# A Nanobody Interface on a Bacterial DUF86 Domain-Containing Protein

The target is a DUF86 domain-containing protein from bacteria.

Target, numbered sequentially: MNDRIRKSFLDIISASEEINDFVKDKTFSEFEQSRLLQKALEREFEIVGEALYRIKRIDEEILASVSEYQRIIGFRNILAHGYDIIDERLVWDAVTKHLPVLIKEINHILTT

Starting nanobody, numbered sequentially rather than by an antibody scheme: EVQLVESGGGLVQAGGSLRLSCVASGINIEDHLMAWYRQPPGNERDWVATIYKDKTRYADSVKGRFTVSRDNAKNTLYLQMNSLEPEDTATYYCWDWTENIWGQGTLVTVSS

The two are predicted to dock like this:
Amino acid sequence: MNDRIRKSFLDIISASEEINDFVKDKTFSEFEQSRLLQKALEREFEIVGEALYRIKRIDEEILASVSEYQRIIGFRNILAHGYDIIDERLVWDAVTKHLPVLIKEINHILTT
Amino acid sequence: EVQLVESGGGLVQAGGSLRLSCVASGINIEDHLMAWYRQPPGNERDWVATIYKDKTRYADSVKGRFTVSRDNAKNTLYLQMNSLEPEDTATYYCWDWTENIWGQGTLVTVSS
Repeated sequence: MNDRIRKSFLDIISASEEINDFVKDKTFSEFEQSRLLQKALEREFEIVGEALYRIKRIDEEILASVSEYQRIIGFRNILAHGYDIIDERLVWDAVTKHLPVLIKEINHILTT
Repeated sequence: EVQLVESGGGLVQAGGSLRLSCVASGINIEDHLMAWYRQPPGNERDWVATIYKDKTRYADSVKGRFTVSRDNAKNTLYLQMNSLEPEDTATYYCWDWTENIWGQGTLVTVSS
């Protein structure tokens, strides 16, 4: 595996672990009422999407087993170009529903 | 089977108009986060427009010329393209972020 790709995967895992810490034991209602938490998750998710985009640019074939990579890259593009179109539900769903799948698949890649 | 099918592409002279359609089957696209992307020959796939609920956003290169809309009764996403330029030549793709599915694309060729 290319060292830049491995570093980018590790950056994704690190950002995702921070996200998990931020949302631990939180509800959507608590997230919806906290602008600080909303901004933190949006920024962390952008970091994840940017790292996935770097991997895609270097070797997209390695992402064949990462089922959510296009969803996450696409969401990052939307955040970058129209952050006011995105509501708290979409960010929460990306973090709670889609990010865990991404983490599992990346950990599998890193251990083989 | 869940799929998105684009149509309405073709050959058009500069200054002309086309309306692209993206018909969804196997899913209901009401209130989904959806986007149009385009891939010019030999280039990367570029974001064109996004729709979420009643909100829309556009790439700077298409603002004022393109309009994205959704007909929930027909389960169809549209892209109205006016004042077409040769630089608009691309394969246009419909994407449902909520379901993470892409259409197969429809080719638009704008001739001078």

The structures and binding effects described here are all computed by a structural model; they are plausible, but none has been verified by measurement.

## CDR1 and the Middle of CDR2

The first mutant carries L33D + Y52F. In the starting nanobody, L33 in CDR1 lies against the target's F75, I78, I86 and L90, while Y52 in CDR2 touches I85, D87 and L90 and hydrogen-bonds to D87. Re: L33D + Y52F on this binder, the prediction is looser binding than in the incumbent, the best design so far, which only a better mutant replaces. D33 forms a salt bridge with the target's R89 but keeps only L90 from the old apolar contacts, and F52 loses the hydrogen bond. The whole pose shifts, so the two replacements cannot be separated; a charge among apolar residues is a likely cost.

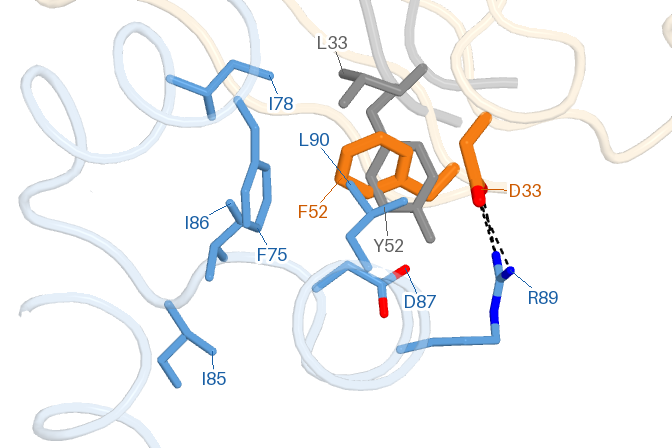
L33D and Y52F, with old side chains in gray, new ones in orange and target residues, including F75, D87, R89 and L90, in blue. Here and below, any dashes link polar atoms that lie close in one sampled model; the text goes by what most predictions agree on, which may be fewer bonds.

The next mutant makes one replacement, L33F, at the same CDR1 position, where leucine meets F75, I78, I86 and L90. Predicted binding after L33F is weaker. F33 still touches I78, I86 and L90, but no longer F75. Both side chains are apolar, so the larger ring may simply fit less well here, though the contacts alone hardly explain the result.

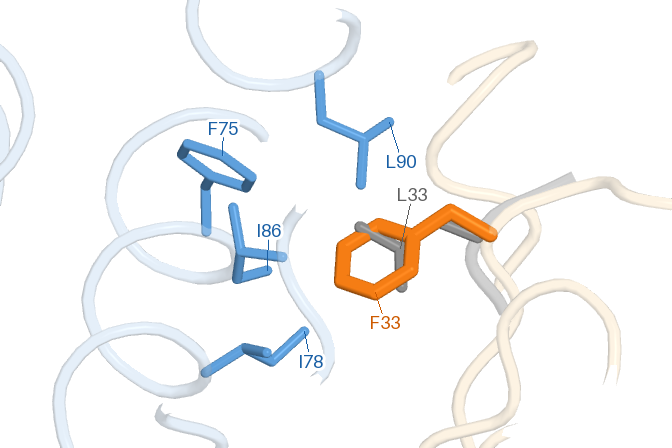
L33F beside the target's F75, I78, I86 and L90.

Y52F returns, now with N100G. Besides the Y52 contacts already described, this mutant alters N100 in CDR3, whose side chain hydrogen-bonds to the backbone of the target's S67 and rests against R71. In the event of Y52F + N100G, affinity for the target will probably decrease, and by a large margin. The model settles on no reliable docked arrangement, so new contacts cannot be read. Both replacements remove side-chain hydrogen-bonding groups, which may contribute, but their shares are unknown.

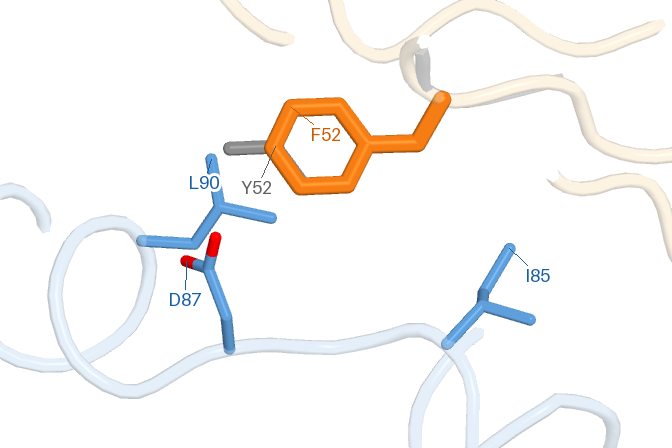
Y52F near the target's I85, D87 and L90.

## From I85 to R71

T50I + N100I spans two loops. T50 in CDR2 touches the target's I78 and I85; N100 makes its polar contact with S67 and also meets R71. What T50I + N100I produces, where the target is concerned, is weaker predicted binding. I50 keeps both of its neighbors, whereas I100 touches Q70 and R71 without the hydrogen bond to S67. W47 gains a hydrogen bond to H81, while L33 loses F75 and W97 loses A94. The missing polar contact at position 100 is a plausible cause, though T50I may also matter.

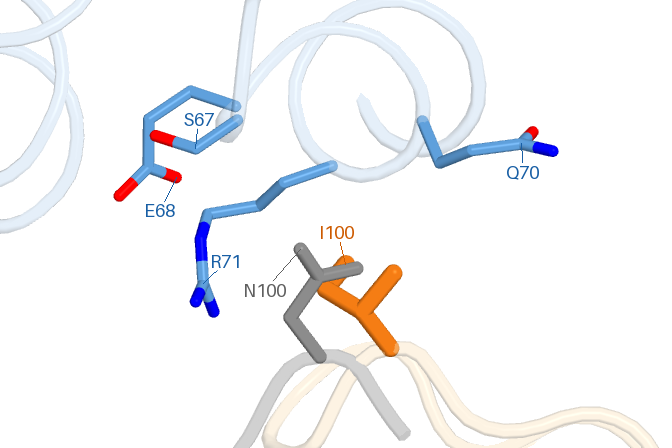
N100I near the target's S67, E68, Q70 and R71.

T56K + R57F changes neighboring CDR2 residues. T56 makes only slight contact with the target's I85; R57 forms a salt bridge with D84 and also lies against I85. Next to the incumbent, the T56K + R57F variant is predicted to bind the target far worse. No dependable pose emerges. Phenylalanine cannot replace arginine's charge, but this pair does not show which replacement does the damage.

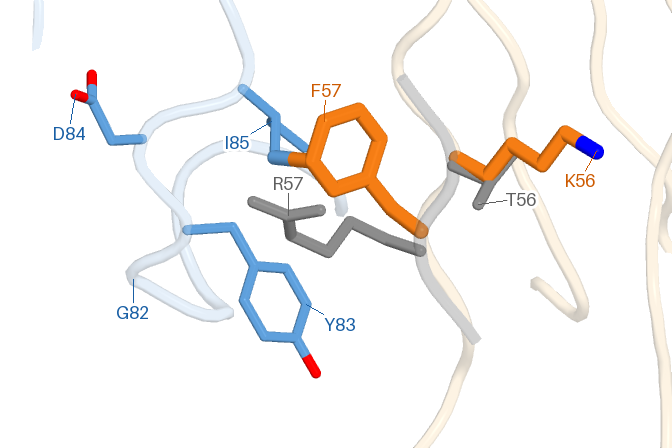
T56K and R57F near the target's G82, Y83, D84 and I85.

R57V tests position 57 alone, again removing the arginine that pairs with D84 and touches I85. Re: R57V on this binder, the prediction is binding about as tight as the incumbent's. V57 turns to the target's H81 and G82. Elsewhere, L33 loses F75, W97 loses A94 and N100 loses R71. The salt bridge therefore seems dispensable, perhaps because valine's apolar contacts offset its loss. The incumbent stays unchanged.

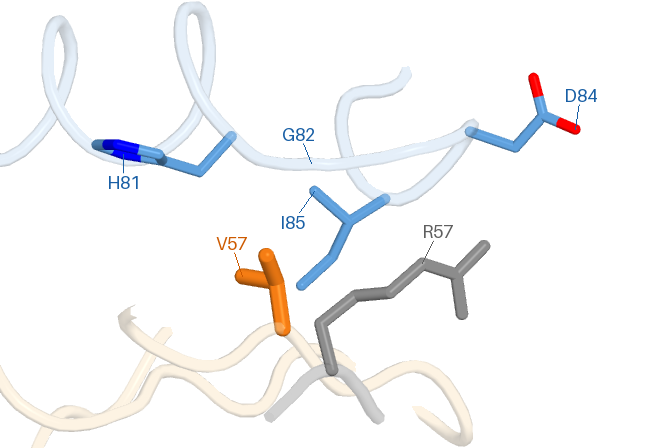
R57V near the target's H81, G82, D84 and I85.

## CDR2 beside D84 and D87

K55Q replaces a CDR2 lysine whose side chain hydrogen-bonds to the backbone of the target's D84 and lies along I85. Predicted binding after K55Q is weaker. Q55 keeps I85 but loses the hydrogen bond. Glutamine is polar but shorter and uncharged, so it may be a poor substitute beside this acidic stretch.

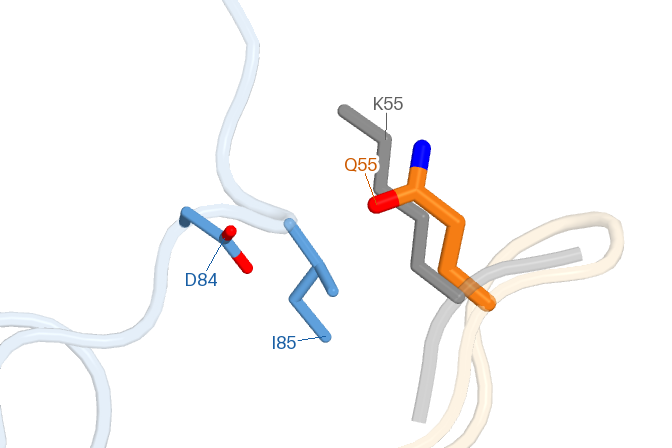
K55Q near the target's D84 and I85.

Y52W swaps one aromatic residue for another at the CDR2 position that meets I85, D87 and L90 and hydrogen-bonds to D87. In the event of Y52W, affinity for the target will probably decrease. W52 still touches all three target residues, but the hydrogen bond is gone, as is W97's contact with A94. Aromatic bulk alone apparently does not replace tyrosine's hydroxyl.

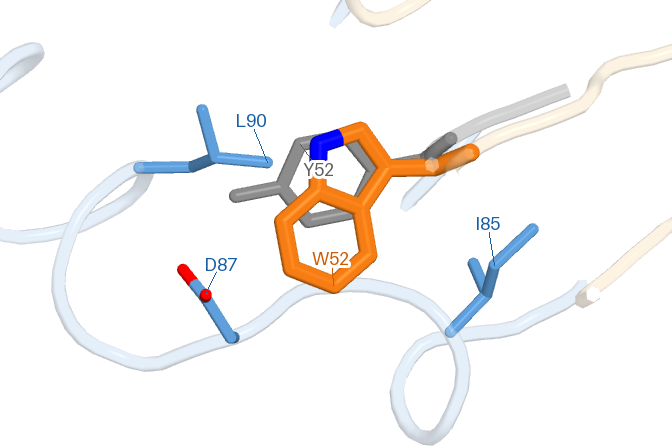
Y52W near the target's I85, D87 and L90.

Y52I + E99D combines that CDR2 position with a CDR3 residue, E99, which only grazes the target's R71. What Y52I + E99D produces, where the target is concerned, is far weaker predicted binding. The docked arrangement is not reliable enough to give contacts. Isoleucine lacks both the ring and the hydroxyl of Y52, a likely handicap, although E99D is not tested separately.

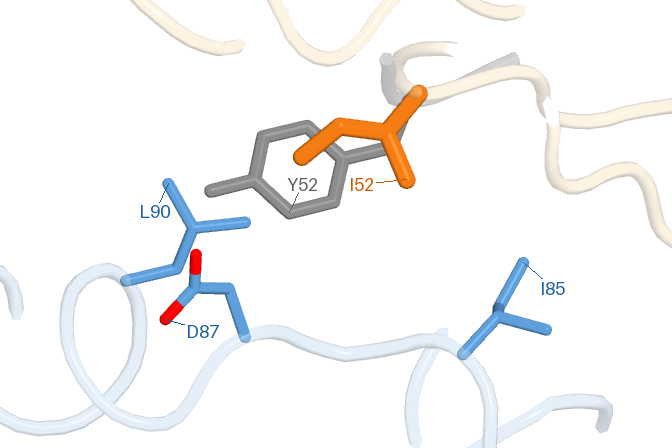
Y52I near the target's I85, D87 and L90.

## CDR3 over R71 and L90

R57V + T98F brings back valine in CDR2 and adds an aromatic residue in CDR3. R57 pairs with D84 and touches I85; T98 uses its backbone to hydrogen-bond to the target's R71. Next to the incumbent, the R57V + T98F variant is predicted to bind the target better. F98 keeps the backbone bond and adds contact with L90, while V57 meets I78 and H81. Since R57V alone is roughly neutral, the predicted gain probably depends on T98F, alone or in combination. Both replacements are carried forward.

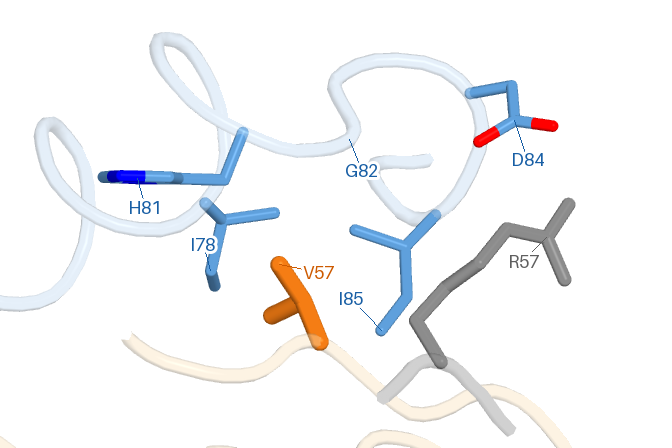
R57V near the target's I78, H81, G82, D84 and I85.

F98R + N100F alters two CDR3 positions in the new incumbent. F98 touches L90 and bonds to R71 through its backbone; N100 hydrogen-bonds to the S67 backbone and meets R71. Re: F98R + N100F on this binder, the prediction is far looser binding. The model gives no trustworthy pose. Placing a positive charge near the target's R71 is unpromising, and N100F removes a polar side chain, but the pair leaves their shares unresolved.

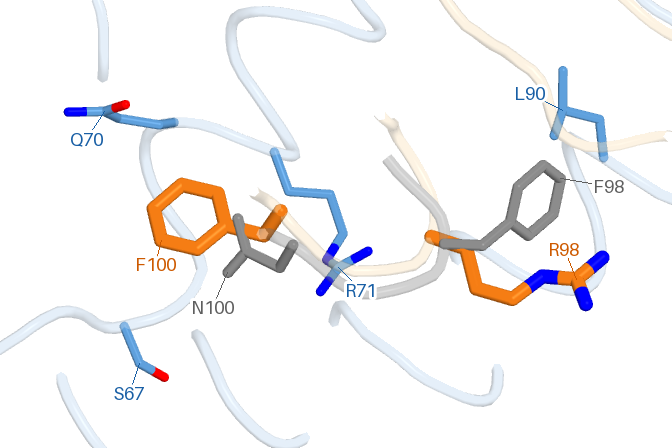
F98R and N100F near the target's S67, Q70, R71 and L90.

W97A + F98W changes adjacent CDR3 residues. W97 hydrogen-bonds to R71 through its own backbone and, through its side chain, to R71's backbone; it also touches R71, L90 and H98. F98 has the contacts just described. Predicted binding after W97A + F98W is far weaker. No clear pose survives. Alanine cannot supply tryptophan's broad surface or its side-chain hydrogen bond, a likely loss, though F98W may add to it.

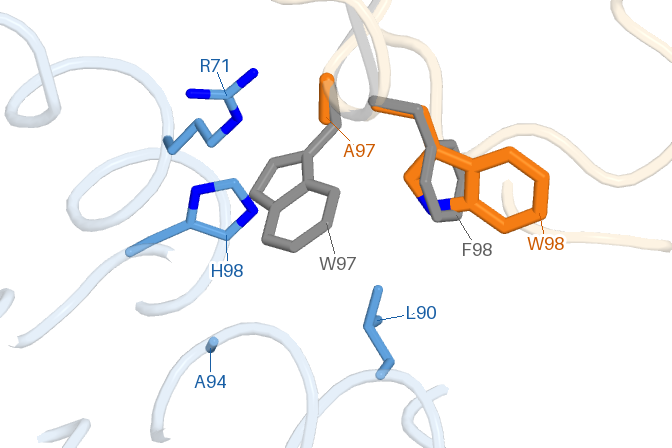
W97A and F98W laid onto the earlier design's pose, near the target's R71, L90, A94 and H98.

K53R + W97Y pairs a conservative CDR2 replacement with a smaller aromatic residue in CDR3. K53 forms a salt bridge with the target's D87; W97 has the contacts listed above. In the event of K53R + W97Y, affinity for the target will probably stay put. R53 preserves the salt bridge. Y97 keeps its backbone bond to R71 and touches R71, F75 and L90, but loses the side-chain bond and H98. Retained charge and aromaticity may explain the tolerance. Neither replacement is carried forward.

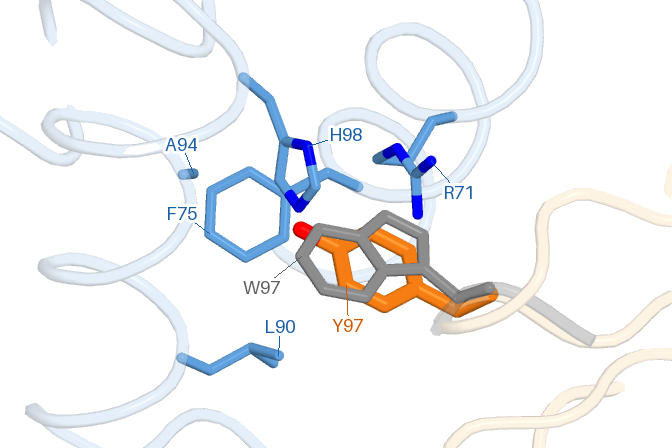
W97Y near the target's R71, F75, L90, A94 and H98.

## CDR1 and CDR3 on the Helices

L33F is tried again, this time on the incumbent with V57 and F98, where L33 touches only the target's I78. What L33F produces, where the target is concerned, is tighter predicted binding. F33 now reaches G74, F75, I78 and L90. The same replacement looked unfavorable in the starting design; here, leucine has fewer contacts to lose, and the larger apolar ring probably fills the space better. L33F joins R57V and T98F in the incumbent.

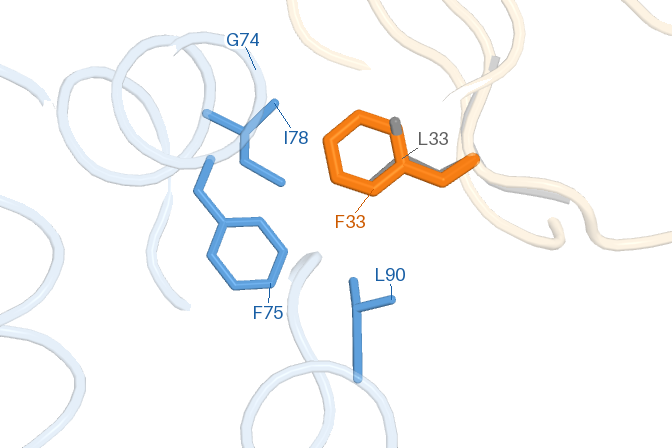
L33F near the target's G74, F75, I78 and L90.

N100S isolates the CDR3 residue whose side chain hydrogen-bonds to the S67 backbone and which also touches R71. Next to the incumbent, the N100S variant is predicted to bind the target far worse. Its pose is too uncertain to yield contacts. Serine is polar but smaller than asparagine, so polarity without the same reach may not suffice.

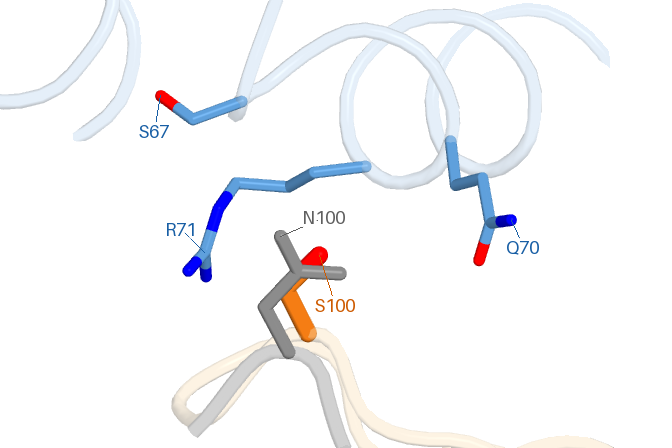
N100S near the target's S67, Q70 and R71.

E99P + N100Y replaces E99, which has only slight contact with R71, and N100, with its links to S67 and R71. Re: E99P + N100Y on this binder, the prediction is much looser binding. Again, no firm pose appears. Tyrosine is polar but far bulkier than asparagine, while proline restricts the backbone; either could disturb the loop.

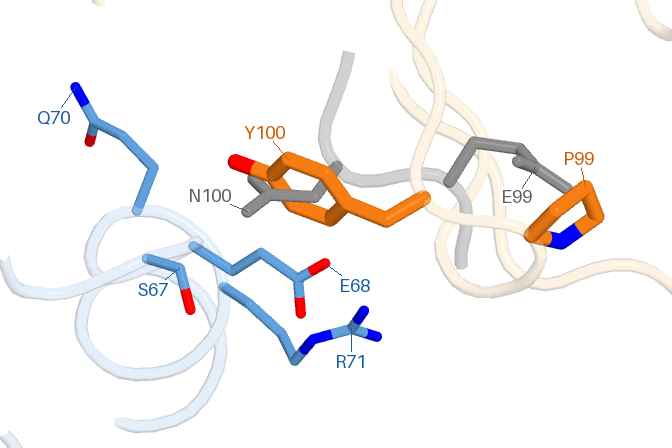
E99P and N100Y near the target's S67, E68, Q70 and R71.

F98D + E99D puts two aspartates side by side in CDR3. F98 touches L90 and makes a backbone bond to R71; E99 only skims R71. Predicted binding after F98D + E99D is far weaker. D98 and D99 both have only marginal contact with R71, and F33 loses G74 while W97 loses F75. Replacing an apolar ring with a charged side chain near L90 is the likeliest problem, though both positions change.

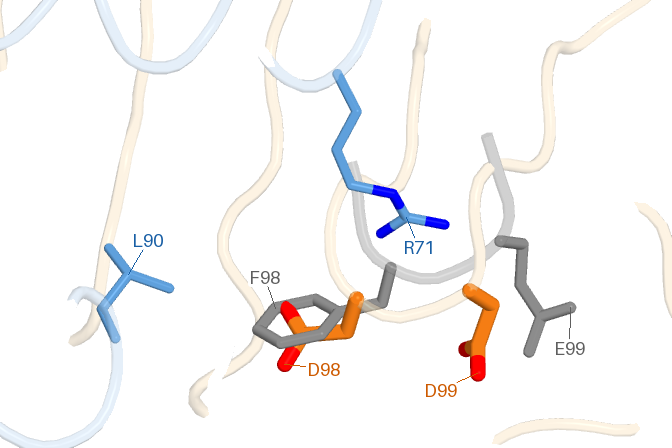
F98D and E99D near the target's R71 and L90.

## The CDR2 Loop

K55H + T56I alters K55, which hydrogen-bonds to D84's backbone and touches I85, and T56, which has slight contact with I85. In the event of K55H + T56I, affinity for the target will probably decrease greatly. H55 retains I85 but not the hydrogen bond, I56 has no steady target contact, and F33 loses G74. The loss at position 55 echoes K55Q, but T56I may contribute.

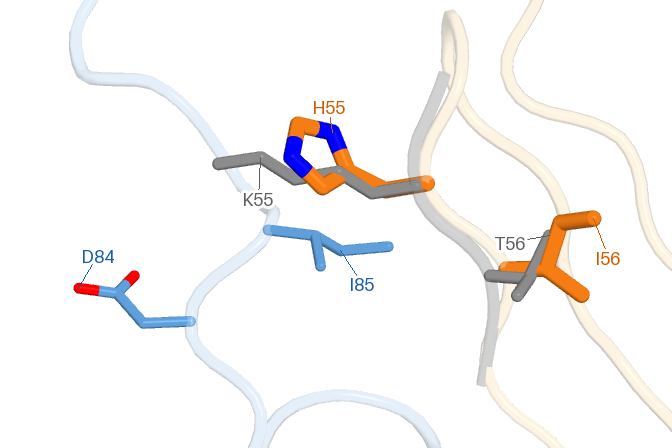
K55H and T56I near the target's D84 and I85.

D54G + Y58P changes two CDR2 residues at the interface's margin: D54 has no steady target contact, and Y58 only brushes H81. What D54G + Y58P produces, where the target is concerned, is tighter predicted binding. G54 still makes no steady contact and P58 still only brushes H81. W97 gains A94, while V57 loses H81. These contacts do not explain the predicted gain; altered loop flexibility is one possibility. Both replacements are carried forward.

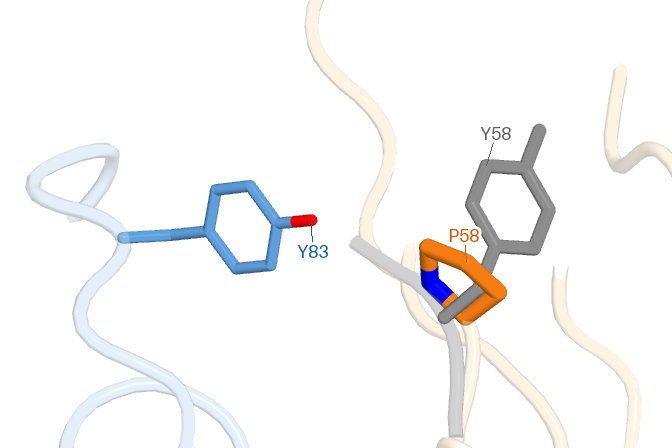
Y58P near the target's Y83.

## The Assembled Interface

The best design overall combines L33F, D54G, R57V, Y58P and T98F, and its predicted binding is far better than the starting nanobody's.

Final nanobody: EVQLVESGGGLVQAGGSLRLSCVASGINIEDHFMAWYRQPPGNERDWVATIYKGKTVPADSVKGRFTVSRDNAKNTLYLQMNSLEPEDTATYYCWDWFENIWGQGTLVTVSS

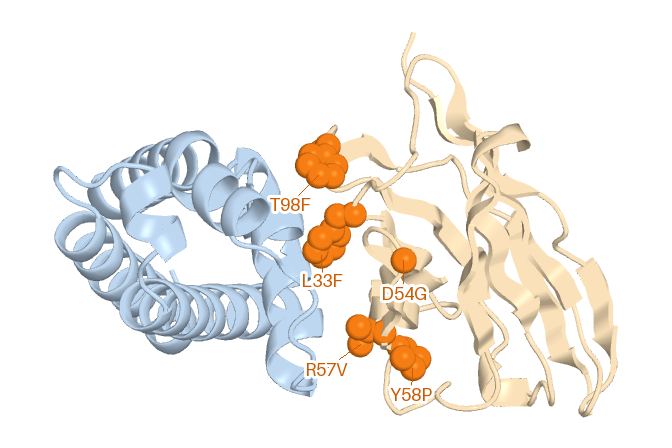
The whole final complex, with the target in pale blue, the binder in pale orange and the side chains that differ from the start as orange spheres.

## What This Target Wants from a Binder

The predictions favor an apolar and aromatic core framed by specific polar contacts. W97 anchors CDR3 against the target's R71, F75, L90, A94 and H98. Tyrosine appears tolerable there alongside K53R, whereas alanine appears only in a far weaker predicted pair. F98 adds contact with L90; arginine, tryptophan and aspartate are all predicted to fare badly there, though always with a second replacement.

At position 33, an apolar side chain is the better choice, but its best size depends on the surroundings: phenylalanine is predicted to be unfavorable in the starting design and favorable beside V57 and F98. Aspartate looks unsuitable, with the caveat that Y52F accompanies it.

Polar contacts need the right side chain. Y52 combines aromatic contact with a hydrogen bond to D87, and no replacement tried there is predicted to improve binding. N100 reaches the S67 backbone; serine alone is predicted to be strongly unfavorable, and every other replacement appears in a pair with weaker predicted binding. A positive charge at position 53 suits D87. Lysine remains the best choice tried at position 55, even though its hydrogen bond to D84 is absent from the final model and only contact with I85 remains.

Not every salt bridge is worth protecting: valine replaces R57 without a clear predicted penalty. The expected benefit of D54G + Y58P belongs to the pair until each is tested alone. Overall, the predictions favor keeping Y52, W97 and N100, filling the apolar surface with F33 and F98, and avoiding charge at position 98 or the loss of asparagine at position 100.